# Shaping a nanobody against YbaB

The target is the nucleoid-associated protein YbaB from Mycobacterium: MSSVHPEVQKAMDFADQVSERLMASLDEMRTYTAERLSEDREIAVKVDMNGELVDLWLKPGVLDRKSAAAIAKEISRLVAAANEDAAAAVARLYQETTADEPAADVDEAS

The starting binder is a nanobody (VHH): QVQLVETGGGLVQAGGSLRLSCAASGNTFSRYHMGWYRQAPGKQRELVAAINTNGITDYADSVQGRFTISRDNAKNAVYLQMNSLTPEDTAVYFCNALRPNFESIYGADDYWGQGTQVTVSS

This is the structural model for those sequences.
């Protein structure tokens, strides 16, 4: 163990560095959230990297001014929009992470 | 706690331009949805332009194409470029910072500046 060939140790050190970068990128994706606020600023949503709704905000009084059906429709629209933001963010992070990888078979061209 | 200070208001002739600035104090400016509102004498305050935390913008129909909102999170600032001004744009302009408080389904941080007067003469 302590007599590992220097070239093997270099390869192991490089693999560790790549692994740390990948883990940092994956953690960034895992903690990512996207937020959308309605145009009238009465309804907001948060979604995670998978596009799943994780938080909802309603301006006080909106339940008295809008029907439950209207609110549900708006929530669905905001979630769809936030999901597109989350998908774009994940795609961007994937492109940035894979563009620096030293792999012969990885297509780095865009 | 966020404090907002507007600058850049003044008197301008019709067809002219002004650039309003709103300086924000406090941490986490990047988490606030920002907006410019205006209130003319005897009228209700109206939303003029909004820019969300992701940089997406929206404008009142009356200013679409003439006004541009932008933000600089590094400087904790939001701007309103106002072109092709008309006397109908005369109002006090207010900067607003809104952050829904998702720990309470109804709560929000909602901060306003003191306003800056914009007067457009013919």

The site centres on the target's strands, which display hydrophobic Leu37, Ala44, Leu56, Trp57 and Leu58 alongside acidic Glu35. An adjoining loop adds Glu39 and Arg41. Residues are numbered sequentially along each chain, not by an antibody scheme. Every structure and outcome here is computed, and none has been checked by experiment.

## CDR3 and CDR1 against the strands and loop

Can you tell me if p.Leu98Asp compromises binding?

Prediction: Yes, severely. The binder's Leu98, in CDR3, rests against target Leu37 and Arg41, whereas the mutant has no reliable bound pose. Aspartate might seem a natural partner for arginine, but this spot probably needs a nonpolar surface.

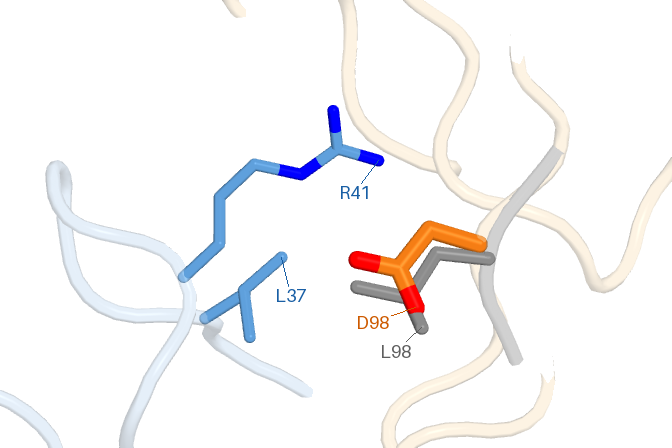
The p.Leu98Asp mutant is laid onto the earlier pose, with the old side chain gray, the new one orange, and target Leu37 and Arg41 blue. The close-ups each come from a single predicted structure, whose polar contacts are dashed; the description keeps to bonds found in a majority of the models.

Should a mutant with p.Phe102Lys and p.Tyr106Gly bind worse than the running best, still the starting design?

Prediction: Yes, worse. In CDR3, Phe102 lies across target Glu35, Ala44 to Lys46, and Asp55 to Trp57, while Tyr106 covers target Leu58 and Pro60. The mutant cannot be placed with confidence. Lost aromatic packing is a plausible cause, though neither replacement can be blamed alone.

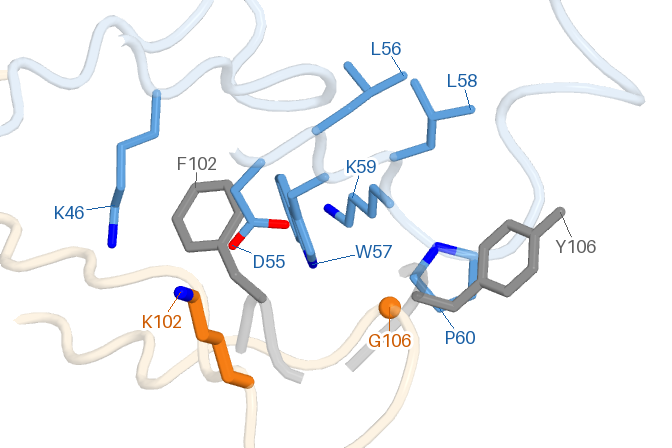
Replacements p.Phe102Lys and p.Tyr106Gly appear with target Lys46 and Asp55 through Pro60.

Would p.Gly35Glu be likely to loosen the binder's hold?

Prediction: Yes, it probably would. The binder's Gly35, in CDR1, only grazes target Arg41, and with glutamate no convincing complex emerges. There may be too little room for a long side chain, even one of complementary charge.

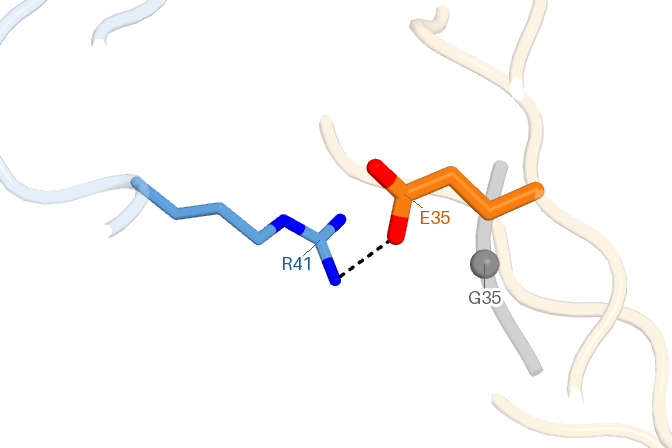
The p.Gly35Glu replacement is shown beside target Arg41.

Were the binder to carry p.His33Trp, how would it fare?

Prediction: Likely worse than the running best. His33 of CDR1 hydrogen-bonds to target Glu35 and leans on both it and Leu37. The mutant's pose is uncertain; perhaps the larger indole cannot fit where histidine does.

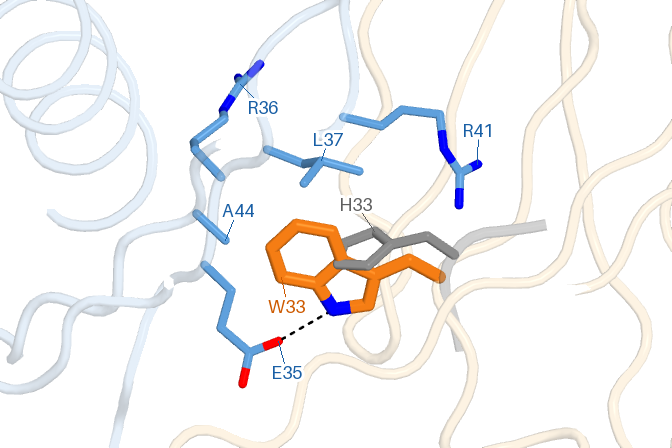
Target Glu35, Arg36, Leu37, Arg41 and Ala44 are drawn around p.His33Trp.

How should p.Leu98Asn rank against the running best?

Prediction: Below it. Leucine's packing against target Leu37 and Arg41 again gives way to an unresolved pose. Since neutral asparagine also falls short, the problem at position 98 seems to be lost hydrophobic contact, beyond any cost of charge.

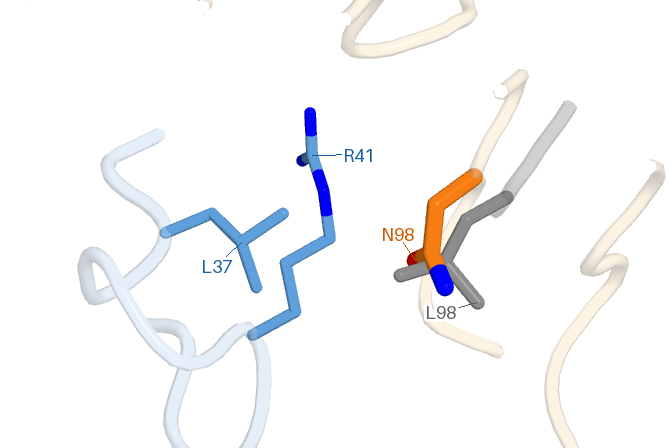
The p.Leu98Asn replacement appears with target Leu37 and Arg41.

Does p.Ile105Ser compromise binding?

Prediction: No, binding stays about the same. Ile105 of CDR3 touches target Leu56 and Leu58 and pairs with Leu58 backbone to backbone. Serine keeps that pairing and trades the packing for a hydrogen bond to Leu56's backbone, while binder Asn52 gains one to the backbone of target Glu35. These bonds may offset the lost packing. The starting design remains the running best.

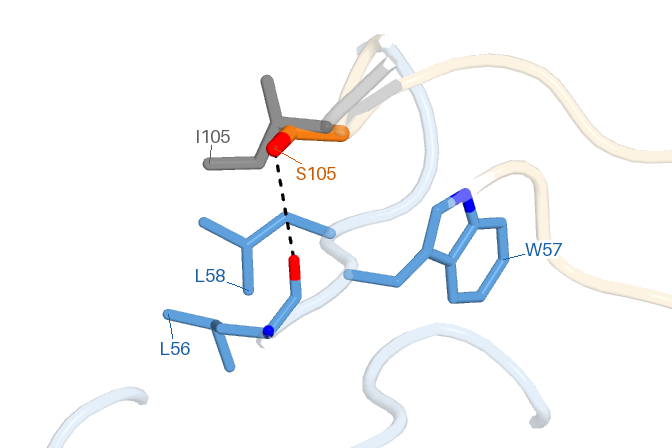
Target Leu56, Trp57 and Leu58 accompany p.Ile105Ser.

Would p.Pro100Trp weaken the binder's grip?

Prediction: Yes, that is likely. Pro100 of CDR3 nestles against target Ala44 and Trp57, and the mutant finds no dependable position. Tryptophan may crowd the site or cost the loop the shape that proline imposes.

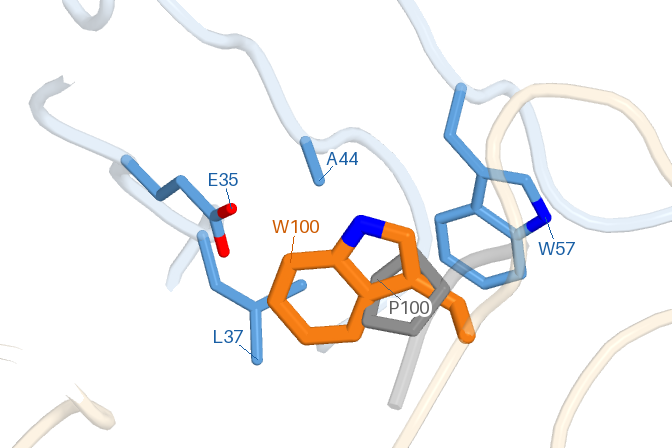
The p.Pro100Trp replacement is drawn with target Glu35, Leu37, Ala44 and Trp57.

## The CDR2 edge and the CDR3 backbone

If the binder carries p.Asn54Lys, how does it fare?

Prediction: Likely better, and it becomes the running best. Asn54 of CDR2 merely brushes target Glu35 and Asp85, and lysine has no lasting partner. Elsewhere, the backbone of binder Tyr106 gains a hydrogen bond to target Trp57, while binder His33 lets go of target Glu35. These contacts do not clearly explain the gain.

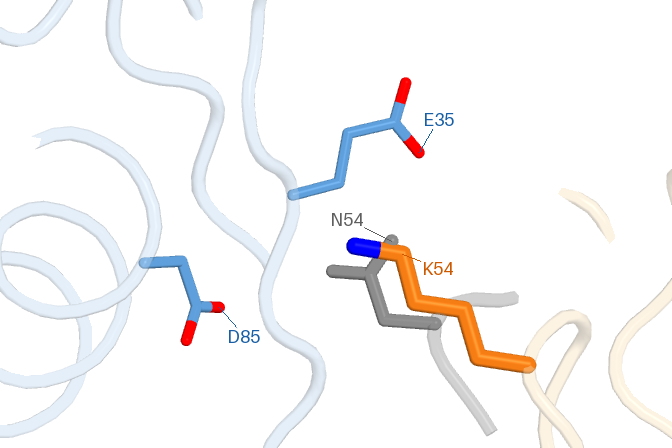
Target Glu35 and Asp85 are shown with p.Asn54Lys.

Where should p.Ile105Val rank against this running best?

Prediction: Below it. Isoleucine's packing and backbone pairing with target Leu58 disappear, and valine makes no stable contact. Binder Tyr106 also loses its bond to target Trp57, although His33 regains its bond to target Glu35. Because serine is tolerated, the backbone pairing may matter more than hydrophobicity; why valine disrupts it is unclear.

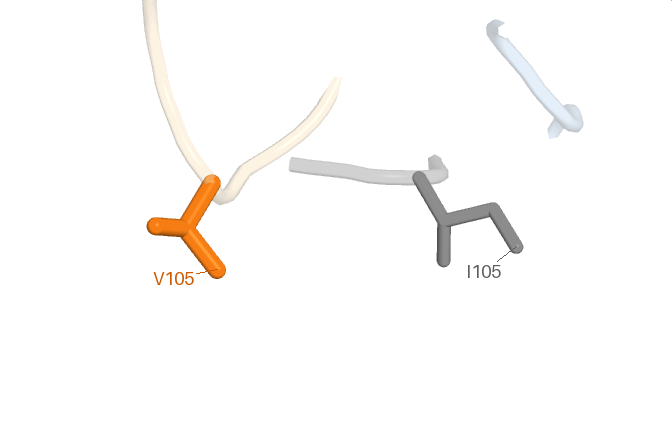
For p.Ile105Val, the old binder is laid onto the new pose, with no target residue near enough to draw.

Can you tell me if p.Asp58Asn together with p.Gly107Asp compromises binding?

Prediction: No, the pair strengthens it, and both are carried forward. In CDR2, Asn58 stays against target Glu39 and adds a hydrogen bond to its backbone, plausibly also easing repulsion between acids. In CDR3, Asp107 retains glycine's backbone bond to target Trp57. Binder Lys54 gains a salt bridge with target Asp85. The credit cannot be divided between the replacements.

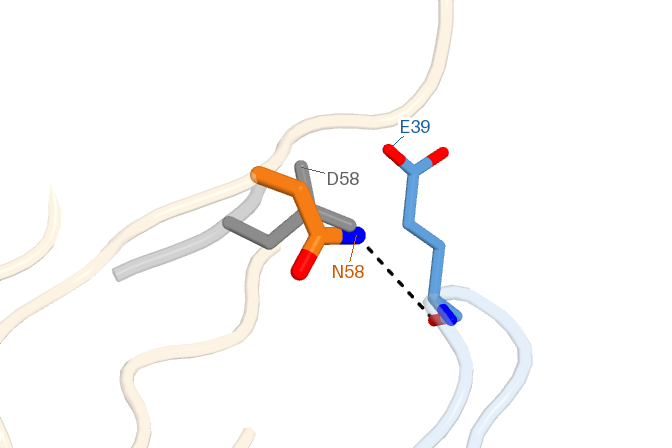
The p.Asp58Asn replacement appears beside target Glu39.

May I ask whether p.Lys54Asp should bind worse than the running best?

Prediction: No, about the same. The salt bridge with target Asp85 goes, and aspartate finds no steady partner, suggesting that the bridge contributes little. The running best keeps Lys54.

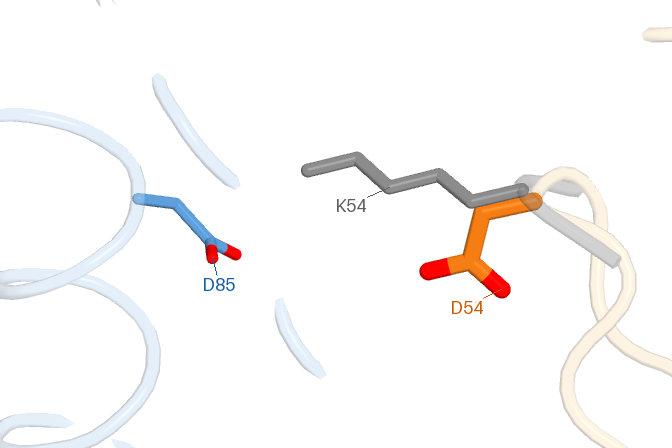
Target Asp85 is drawn with p.Lys54Asp.

## CDR3 around target Trp57

Would p.Ala108Gly be likely to compromise the binder's hold?

Prediction: Yes, and badly. The binder's Ala108 presses against target Trp57, which glycine scarcely reaches. Binder Tyr106 also loses its backbone bond to Trp57 and its contact with target Pro60. The methyl group may both fill space and steady the loop.

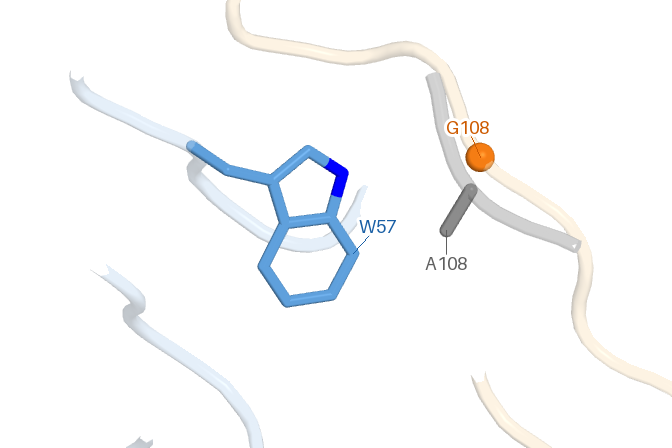
The p.Ala108Gly replacement is shown with target Trp57.

Were the binder to carry p.Phe102Ile and p.Ala108Trp, how would it fare?

Prediction: Likely far worse than the running best. Phe102's broad footprint on the target strands and Ala108's fit against target Trp57 give way to no credible pose. Isoleucine may cover too little, or tryptophan demand too much room; this mutant cannot separate those effects.

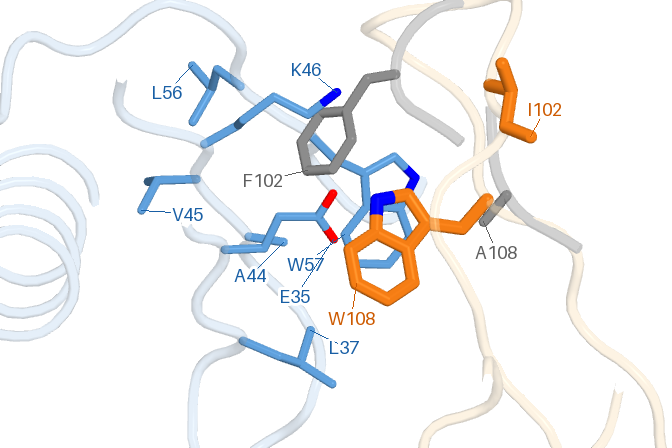
Replacements p.Phe102Ile and p.Ala108Trp are laid onto the earlier pose, with target residues including Ala44, Lys46, Leu56 and Trp57.

How should p.Pro100Leu rank against the running best?

Prediction: Far below it. Leucine still meets target Trp57 but lacks proline's contact with Ala44, and the bridge from binder Lys54 to target Asp85 breaks. With tryptophan also unfavorable, proline's compact, rigid ring seems to count for more than hydrophobic bulk.

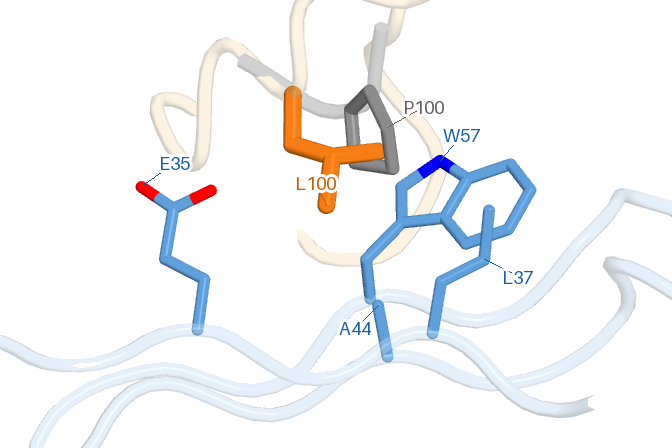
Target Glu35, Leu37, Ala44 and Trp57 frame p.Pro100Leu.

## Across the three binding loops

Does p.Asn52Gln compromise binding?

Prediction: No, it strengthens binding and joins the running best. Asn52 of CDR2 has no consistent contact, but glutamine lies against target Leu37 and hydrogen-bonds to its backbone. Its extra methylene probably supplies the reach. Binder His33 also bonds to target Glu35 and binder Ile56 meets target Arg36, while Lys54 loses its salt bridge.

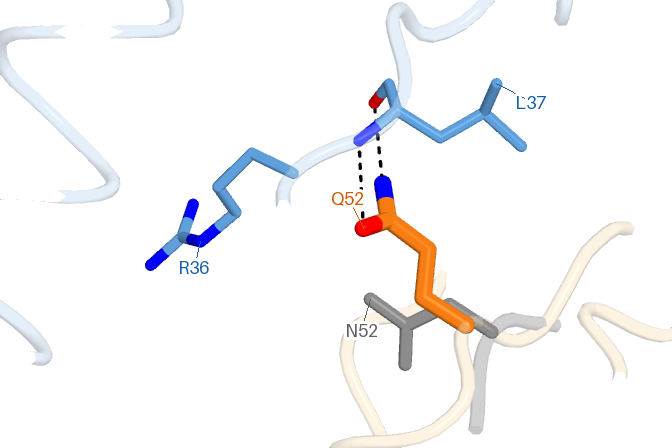
The p.Asn52Gln replacement appears with target Arg36 and Leu37.

Should a mutant combining p.Lys54Asn and p.Tyr106Phe bind worse than the running best?

Prediction: No, about the same, and neither replacement is kept. Lys54 skims target Tyr32, and asparagine just as lightly meets Glu35, Arg36 and Asp85. Phe106 loses the backbone bond to target Trp57 but still covers Leu58 and Pro60 and adds Leu63. Tyrosine's hydroxyl appears dispensable, at least in this pairing.

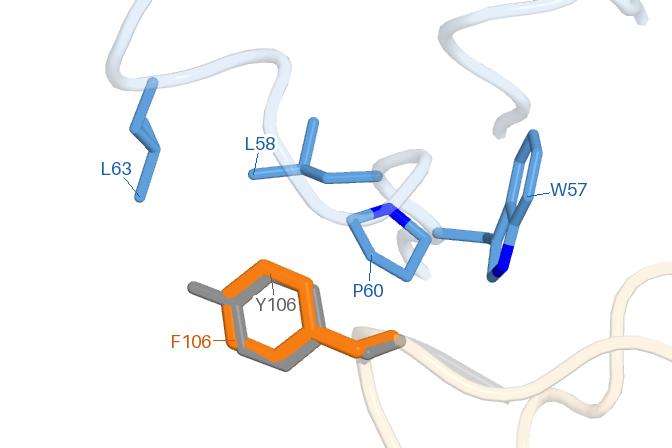
Target Trp57, Leu58, Pro60 and Leu63 are drawn with p.Tyr106Phe.

Would p.Met34Leu with p.Glu103Gly loosen the binder's hold?

Prediction: Unlikely; the hold probably stays the same. In CDR1, Met34's backbone bond to target Arg41 fades to a glancing touch with leucine. In CDR3, Gly103 forms a backbone bond to target Asp55 where glutamate has no regular partner, and binder His33 settles against target Glu35. Gains and losses may cancel, and the running best is unchanged.

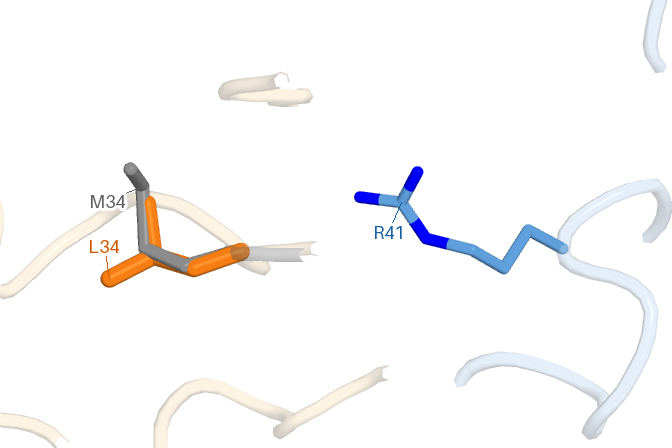
The p.Met34Leu replacement is shown beside target Arg41.

## The whole interface

The best design overall carries p.Asn52Gln, p.Asn54Lys, p.Asp58Asn and p.Gly107Asp: QVQLVETGGGLVQAGGSLRLSCAASGNTFSRYHMGWYRQAPGKQRELVAAIQTKGITNYADSVQGRFTISRDNAKNAVYLQMNSLTPEDTAVYFCNALRPNFESIYDADDYWGQGTQVTVSS

It is predicted to bind far better than the starting design, with moderate confidence in the modelled interface.

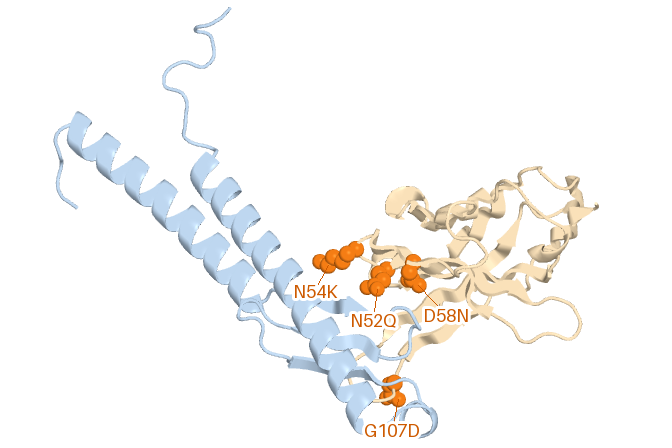
The final complex shows the target in pale blue, the binder in pale orange, and side chains that differ from the start as orange spheres.

The predictions favor a CDR3 closely fitted to the target's strands: hydrophobic Leu98 against Leu37 and Arg41, and compact Pro100 and Ala108 against Trp57. Aromatic rings at binder positions 102 and 106 also appear useful, though they change only in paired mutants. Position 105 accepts isoleucine or serine, both of which preserve backbone pairing with target Leu58.

Around that core, the models favor histidine at binder position 33, glycine at 35, and neutral amides that reach the target's backbone: Gln52 and, in company with Asp107, Asn58. Lysine at 54 helps when introduced, but later designs seem tolerant there. The predictions argue against polar side chains at 98, bulk at 33, 35 or 100, valine at 105 and glycine at 108.